An arginine on a strand of the ACT domain-containing protein from unclassified Sphingomonas stood out in the site, where it met both a leucine and acidic side chains of the starting nanobody. Other arginines and several small, uncharged residues lay on the same face.

Target sequence: MRAAHHPAPAPGLHRATTTLVGVTTSCPSGLMRVLDAVLVTGGVPTQIAVRRAAASFRFSVVVADSAASPDRLRNRIAQIVGVRVVAARA

Starting nanobody, numbered sequentially along the chain: QVQLQESGGGLVQAGGSLRLSCAAAGRNFIILDMGWFRQAPGKEREFVGTMDWVDGITYYADSVKGRFIISRDNAKNTVYLQMNSLKPEDTAVYYCAADVYRLGRYRFYDYWGQGTQVTVSS

Predicted complex (target, then binder):
Amino acid sequence: MRAAHHPAPAPGLHRATTTLVGVTTSCPSGLMRVLDAVLVTGGVPTQIAVRRAAASFRFSVVVADSAASPDRLRNRIAQIVGVRVVAARA
Amino acid sequence: QVQLQESGGGLVQAGGSLRLSCAAAGRNFIILDMGWFRQAPGKEREFVGTMDWVDGITYYADSVKGRFIISRDNAKNTVYLQMNSLKPEDTAVYYCAADVYRLGRYRFYDYWGQGTQVTVSS
């Protein structure tokens, strides 16, 4: 018997882009790990920007076609050592 | 577009205090840091201090450490500079600056305010 659960969105239904903005203490290695995590979700980076600051590198990655929601992408990226996520927005 | 607006400058006696404010206005942007620079007449602009907007950590020039305190109000996109124990050599035009990511342009930009005069009389 199926309880009246609110269904979660299925993977692959999210066609919107996600913009990841963050900071890394290492470049290119930190950024490459962010891109790898994006690729693991099936995401396609369509725009990548980086700017050096005094103590860190600021980055953005615009991701299309990811099976992961913005929150799941944020959580996955946040586990990378030396990387902090400022925003993950659809 | 993002606009920075400073306020709070003025004339103060040596040993006094003054608080500057700078608000960032606009849409579709993410602040990465905000801070302060200053320029005295006939001199190059120099770094005063900044706050990393991600974790709130502050950085200061040696000349102001212990006397100046940067704080913020996240809800208002506003950075503050509390200046204590002011000296005549602190006299300058103080500029607010921010490193910002614009979502609609997908690019990082530096924005600057117009400056506010601080004069410390001996």

All structures and binding effects here were computed, and only experiments could confirm them.

That arginine, target Arg58, paired with binder Asp33 in CDR1 and Asp99 in CDR3. Target Arg51 paired with binder Asp99 and Asp110, and target Arg84 with aspartates in CDR2. Binder Tyr101, Leu103, Tyr106 and Phe108, all in CDR3, lay across the strands. Every mutation was made in the binder, and each variant was compared with the parent sequence, the best design at that point.

The variant combining p.Leu32Gly, p.Tyr101Arg, p.Tyr106Ile and p.Tyr109Gln was predicted to be strongly deleterious. Binder Leu32 had rested on target Arg58 and Val86, while binder Tyr101 had covered target Thr19 and Val21 and hydrogen-bonded to Ser60. No reliable pose emerged, so lost packing and added positive charge near arginines were only plausible causes.

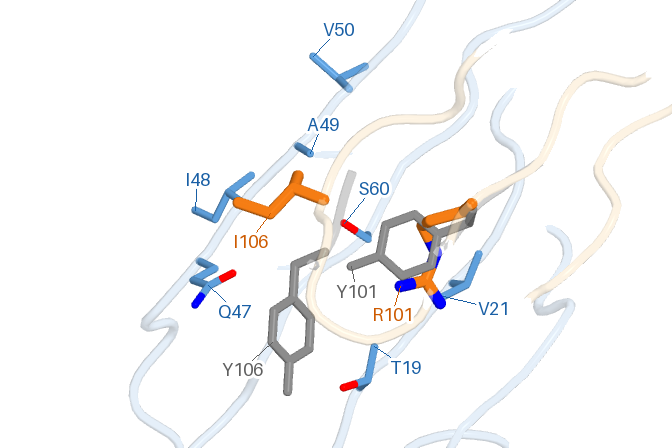
Mutations p.Tyr101Arg and p.Tyr106Ile are overlaid on the parent pose near target Thr19, Val21 and Gln47, with old side chains gray, new ones orange and target residues blue. The close-ups each come from a single predicted structure, whose polar contacts are dashed; only those that persist from model to model count as bonds in the text.

Together, p.Leu103Ala and p.Tyr106Phe were computed to be unfavorable. Binder Leu103 had touched target Thr19 and Arg89, and binder Tyr106 target Gln47 and Val62. The variant gave up nonpolar bulk and a hydroxyl, but its placement was too uncertain to show which mattered.

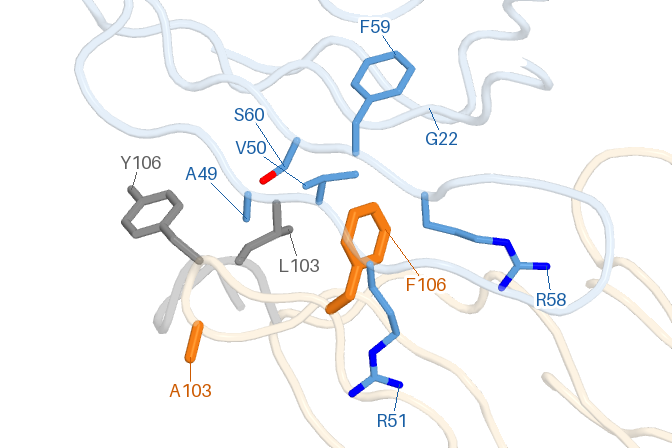
Mutations p.Leu103Ala and p.Tyr106Phe are superimposed on the parent pose, with target Ala49, Arg51 and Arg58.

A variant carrying p.Leu32Val, p.Asp33Glu, p.Val54Tyr and p.Tyr106Leu was predicted to destabilize the complex. It altered binder Leu32 and Asp33 beside target Arg58, and put a large ring where binder Val54, in CDR2, had fitted against target Arg84 and Val86. A poorer shape match was possible, though there was no dependable structure to show it.

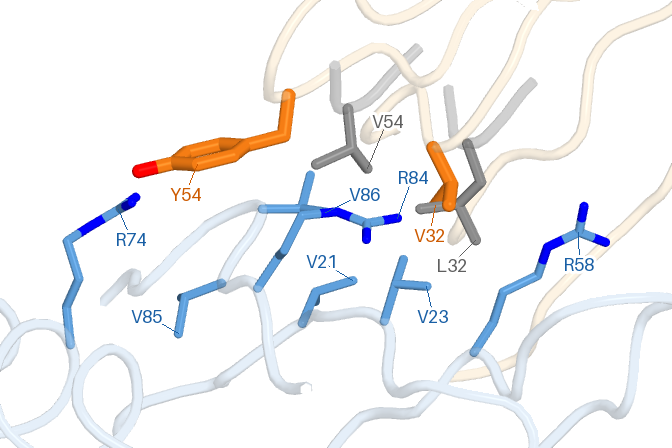
Mutations p.Val54Tyr and p.Leu32Val are shown with target Val23, Arg58, Arg84 and Val86.

The aromatic exchanges p.Tyr101His and p.Phe108Trp were predicted to be deleterious. Binder Phe108 had nestled among target Ala49, Val50, Arg51, Arg58 and Phe59, with a backbone hydrogen bond to Arg51. The new arrangement was unresolved. Tryptophan may have been too large there, or histidine too small and polar to replace binder Tyr101.

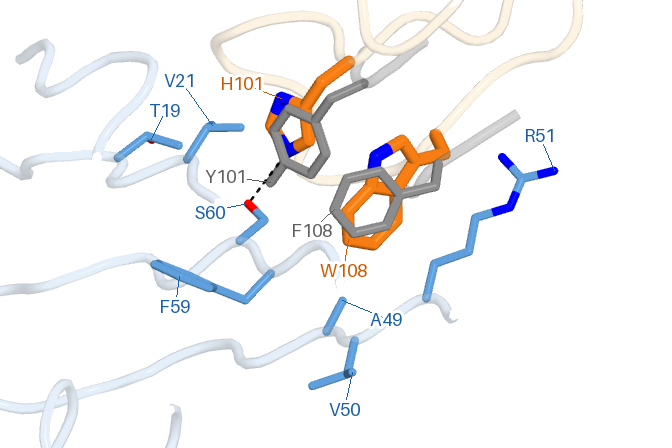
Mutations p.Phe108Trp and p.Tyr101His appear beside target Val21, Ala49, Arg51 and Ser60.

Pairing p.Arg105Gly with p.Tyr109Ser was computed to be unfavorable. Binder Arg105 had made no lasting contact and Tyr109 had only grazed target Arg51, so the contacts did not explain the result. The variant could not be placed reliably, perhaps because glycine loosened CDR3.

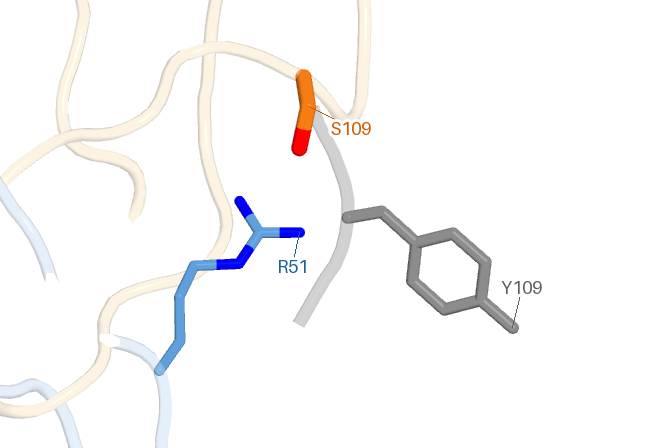
Mutation p.Tyr109Ser is laid over the parent pose near target Arg51.

With p.Asp99Tyr and p.Asp110Glu, the complex was predicted to be greatly destabilized. Binder Asp99 had formed salt bridges with target Arg51 and Arg58, and binder Asp110 with target Arg51. Glutamate kept its charge whereas tyrosine replaced an acid with a bulky ring, making position 99 the likelier cause, although no trustworthy pose was obtained.

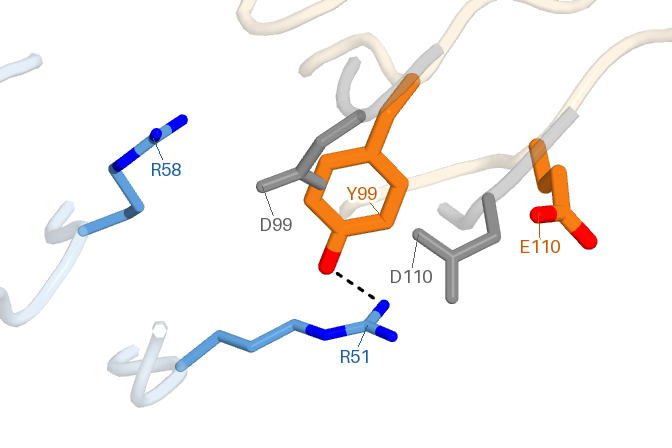
Mutations p.Asp99Tyr and p.Asp110Glu are drawn with target Arg51 and Arg58.

On its own, p.Leu103Phe was predicted to be beneficial. The ring kept leucine's contacts with target Thr19 and Arg89 and also reached Val21. Broader coverage of this patch apparently outweighed a lost salt bridge between binder Asp55 and target Arg84. This variant became the parent sequence.

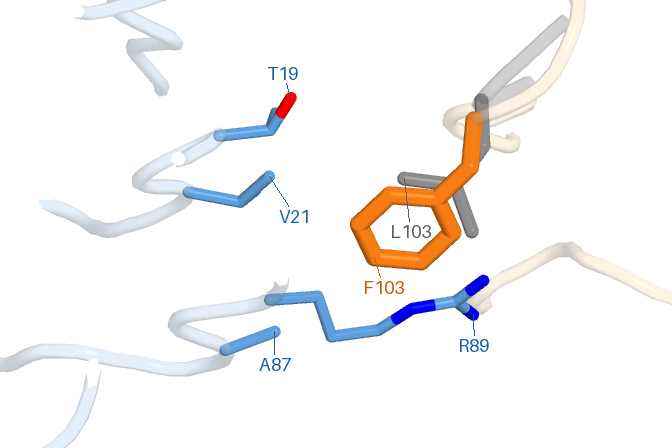
Mutation p.Leu103Phe is shown among target Thr19, Val21, Ala87 and Arg89.

In CDR1, p.Asn28Asp and p.Ile30Val were computed to be favorable, and both were carried forward. Binder Asp28 turned a hydrogen bond with target Arg89 into a salt bridge, while the shorter binder Val30 kept target Val86 but lost Val21. Binder Phe108 now reached target Val21, and binder Asp55 rejoined target Arg84. The new charge pair at position 28 was a reasonable explanation, but was not tested alone.

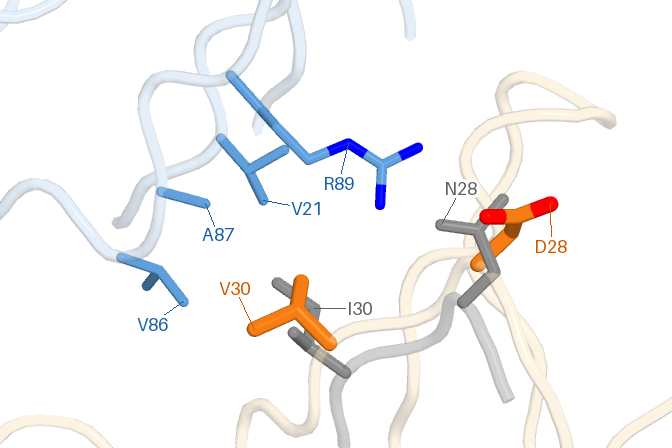
Mutations p.Ile30Val and p.Asn28Asp appear with target Val21, Val86 and Arg89.

In CDR3, p.Arg102Asp and p.Tyr109Ala were predicted to stabilize the complex, and both entered the parent sequence. Before and after, binder position 102 had no stable contact and 109 merely brushed target Arg51. Elsewhere, binder Tyr59 gained packing against target Ala54, and binder Phe108 against target Ser60. The binder lost its Asp55 salt bridge, its Tyr101 hydrogen bond and the packing of Tyr106 against target Gln47. The benefit may have been indirect, through loop shape or a more negative charge facing the arginines.

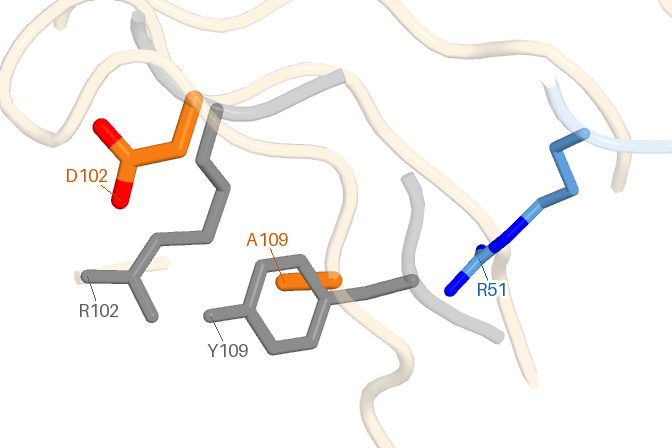
Mutations p.Tyr109Ala and p.Arg102Asp are shown with target Arg51.

The combination of p.Asp99Gln and p.Phe103Tyr was computed to be highly unfavorable. Binder Gln99 still lay against target Arg51, but a hydrogen bond to target Arg58 was all that replaced the salt bridges. Binder Tyr103 lost the contact that phenylalanine had by then made with target Ala87. Neutralizing the acid seemed the larger cost, though the added hydroxyl could have contributed.

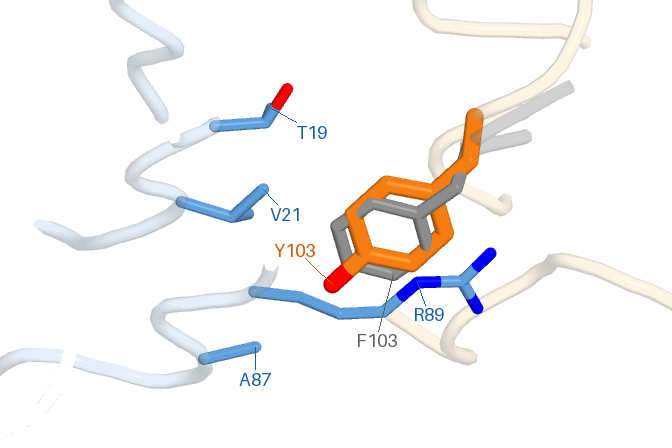
Mutation p.Phe103Tyr is drawn beside target Thr19, Val21, Ala87 and Arg89.

Introducing p.Leu32Arg, p.Tyr101Arg, p.Phe103Gly and p.Phe108Leu was predicted to be severely deleterious. The variant removed rings that had covered target Thr19, Val21, Ala49 and Ser60, and brought arginines toward a surface already rich in them. Either change could explain why no convincing pose was found.

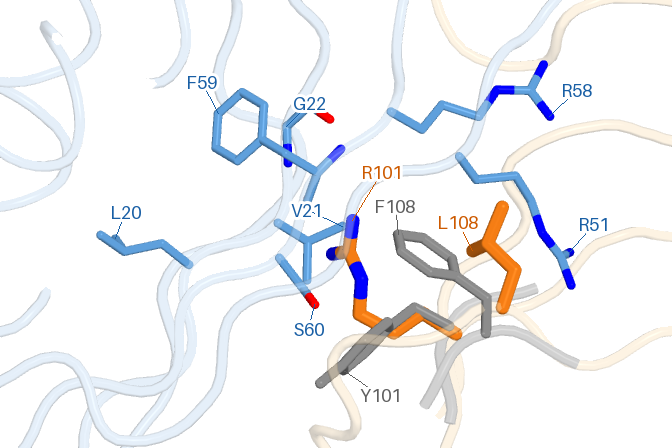
Mutations p.Phe108Leu and p.Tyr101Arg are overlaid on the parent pose near target Val21, Arg51, Arg58 and Ser60.

Mutations p.Val30Gln, p.Tyr101Pro, p.Tyr106Arg and p.Phe108Ile were together predicted to destabilize the complex sharply. Binder Val30 had touched target Val86, and binder Tyr106 had lain on target Val62 with a backbone hydrogen bond to Gln47. The binding geometry was uncertain, but polar replacements probably suited those valines poorly, and proline may have distorted a loop also stripped of much aromatic surface.

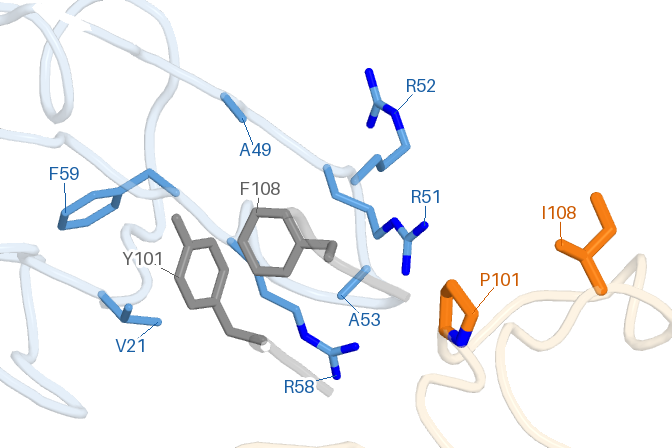
Mutations p.Phe108Ile and p.Tyr101Pro are superimposed on the parent pose beside target Val21, Ala49, Arg51 and Arg58.

The variant with p.Leu32Lys and p.Tyr106Phe was computed to be strongly unfavorable. Binder Phe106 spread over more of the target, including Ile48, Ala49 and Ser60, but lost the backbone hydrogen bond to target Gln47. Binder Lys32 reached target Val23 but lacked the backbone hydrogen bond that leucine made to target Arg58 in the parent sequence. Binder Asp33 and Asp52 also lost salt bridges to that arginine. Lysine's charge may have disrupted this cluster, and new pairings of binder Asp52 and Asp55 with target Arg84 evidently did not compensate.

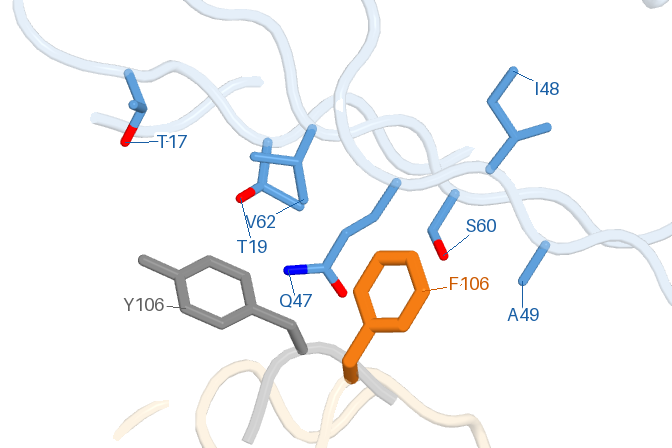
Mutation p.Tyr106Phe is shown with target Gln47, Ile48, Ala49, Ser60 and Val62.

Combining p.Leu32Trp with p.Tyr59Ile was predicted to be markedly deleterious. Tryptophan may have crowded target Arg58, where leucine had fitted, while isoleucine may have missed the contact between binder Tyr59 and target Ala54. Without a credible pose, neither idea could be checked.

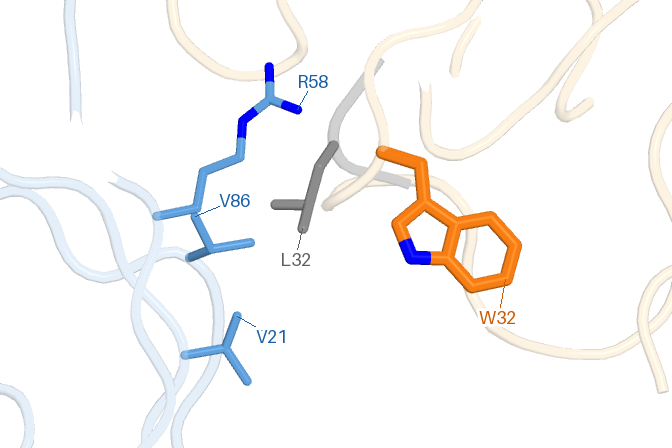
Mutation p.Leu32Trp is laid over the parent pose near target Val21, Arg58 and Val86.

By itself, p.Leu32Ile was predicted to destabilize the complex greatly. Isoleucine touched target Arg58 and Val86, but the backbone hydrogen bond to Arg58 disappeared. So did the salt bridge from binder Asp52 to target Arg58 and a backbone hydrogen bond between binder Val54 and target Arg84. Since size and charge were unchanged, branching next to the backbone probably upset the local fit.

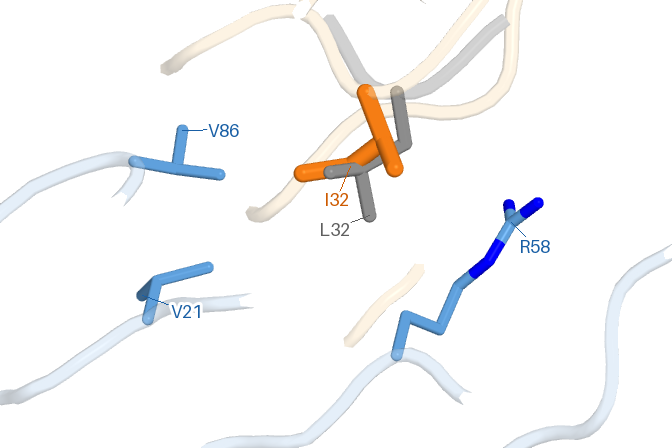
Mutation p.Leu32Ile appears with target Val21, Arg58 and Val86.

Taken together, p.Phe103Leu and p.Tyr106Gly were computed to be very unfavorable. Leucine replaced the ring that had covered target Thr19, Val21, Ala87 and Arg89, and glycine removed the one lying on target Val62. The variant had no settled pose, plausibly reflecting less packing and a more flexible CDR3.

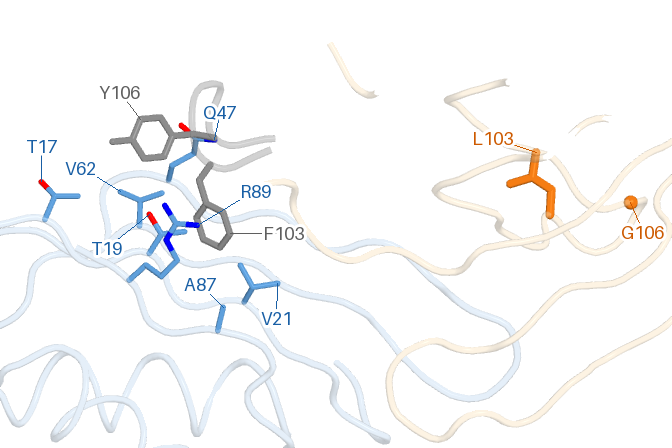
Mutations p.Phe103Leu and p.Tyr106Gly are overlaid on the parent pose near target Thr19, Val21, Val62 and Arg89.

The pair p.Asp55Gln and p.Asp110Met was predicted to be neutral, and the parent sequence was kept. Binder position 55 stayed at the fringe near target Arg84, while binder Met110 gave up the salt bridge to target Arg51. That bridge therefore seemed dispensable, perhaps because binder Asp99 still engaged the same arginine. The only loss away from the mutated positions was the packing of binder Asp33 against target Arg58.

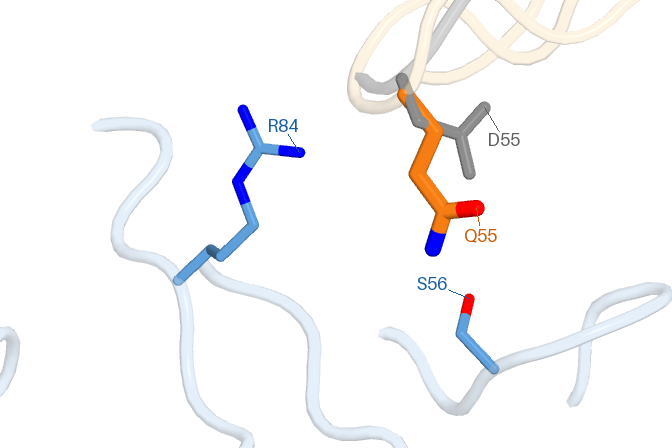
Mutation p.Asp55Gln is drawn with target Ser56 and Arg84.

A variant bearing p.Val30Ile, p.Asp55Ser, p.Ile57Thr and p.Asp99Glu was predicted to be beneficial and was adopted. Restored binder Ile30 reached target Val21 as well as Val86, and binder Glu99 preserved the salt bridges to target Arg51 and Arg58. Binder Ser55 and Thr57 made no persistent contact, and binder Asp33 let go of target Arg58. Better packing or the longer acid might have helped, but no mutation was isolated.

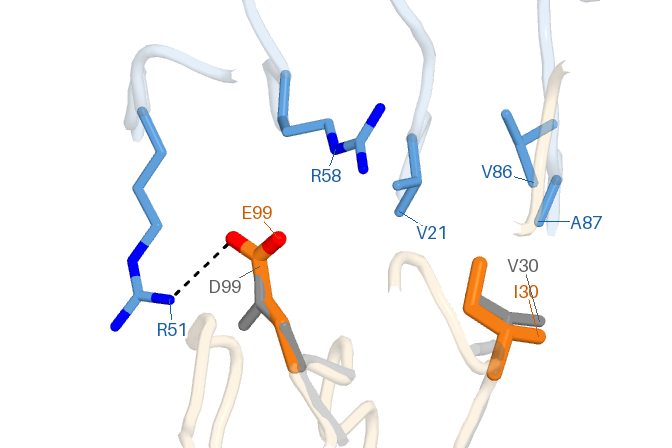
Mutations p.Val30Ile and p.Asp99Glu are shown with target Val21, Arg51, Arg58 and Val86.

This variant was the best overall, computed to be far more favorable than the start, with a confidently modelled interface. Its net changes were p.Asn28Asp, p.Asp55Ser, p.Ile57Thr, p.Asp99Glu, p.Arg102Asp, p.Leu103Phe and p.Tyr109Ala.

Final nanobody: QVQLQESGGGLVQAGGSLRLSCAAAGRDFIILDMGWFRQAPGKEREFVGTMDWVSGTTYYADSVKGRFIISRDNAKNTVYLQMNSLKPEDTAVYYCAAEVYDFGRYRFADYWGQGTQVTVSS

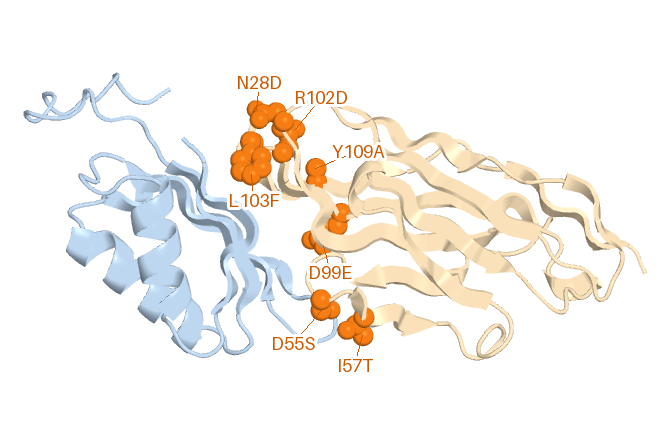
The final complex is shown with the target pale blue, the binder pale orange and side chains that differ from the start as orange spheres.

The predictions favored acids facing the target's arginines and aromatic rings across its strands. For charge, that meant aspartate or glutamate at binder position 99 for target Arg51 and Arg58, binder Asp52 for target Arg58, and binder Asp28 for target Arg89. The acids at binder positions 55 and 110 seemed to matter less. For packing, they favored binder Tyr101 and Phe103 over target Thr19 and Val21, binder Tyr106 on target Val62, and binder Phe108 among target Ala49, Arg51 and Arg58. In CDR1, they preferred an aliphatic residue at binder position 30 and specifically leucine at 32. They argued against neutralizing binder position 99, replacing the interface rings of CDR3, adding positive charge at the interface, or exchanging binder Leu32 even for its isomer.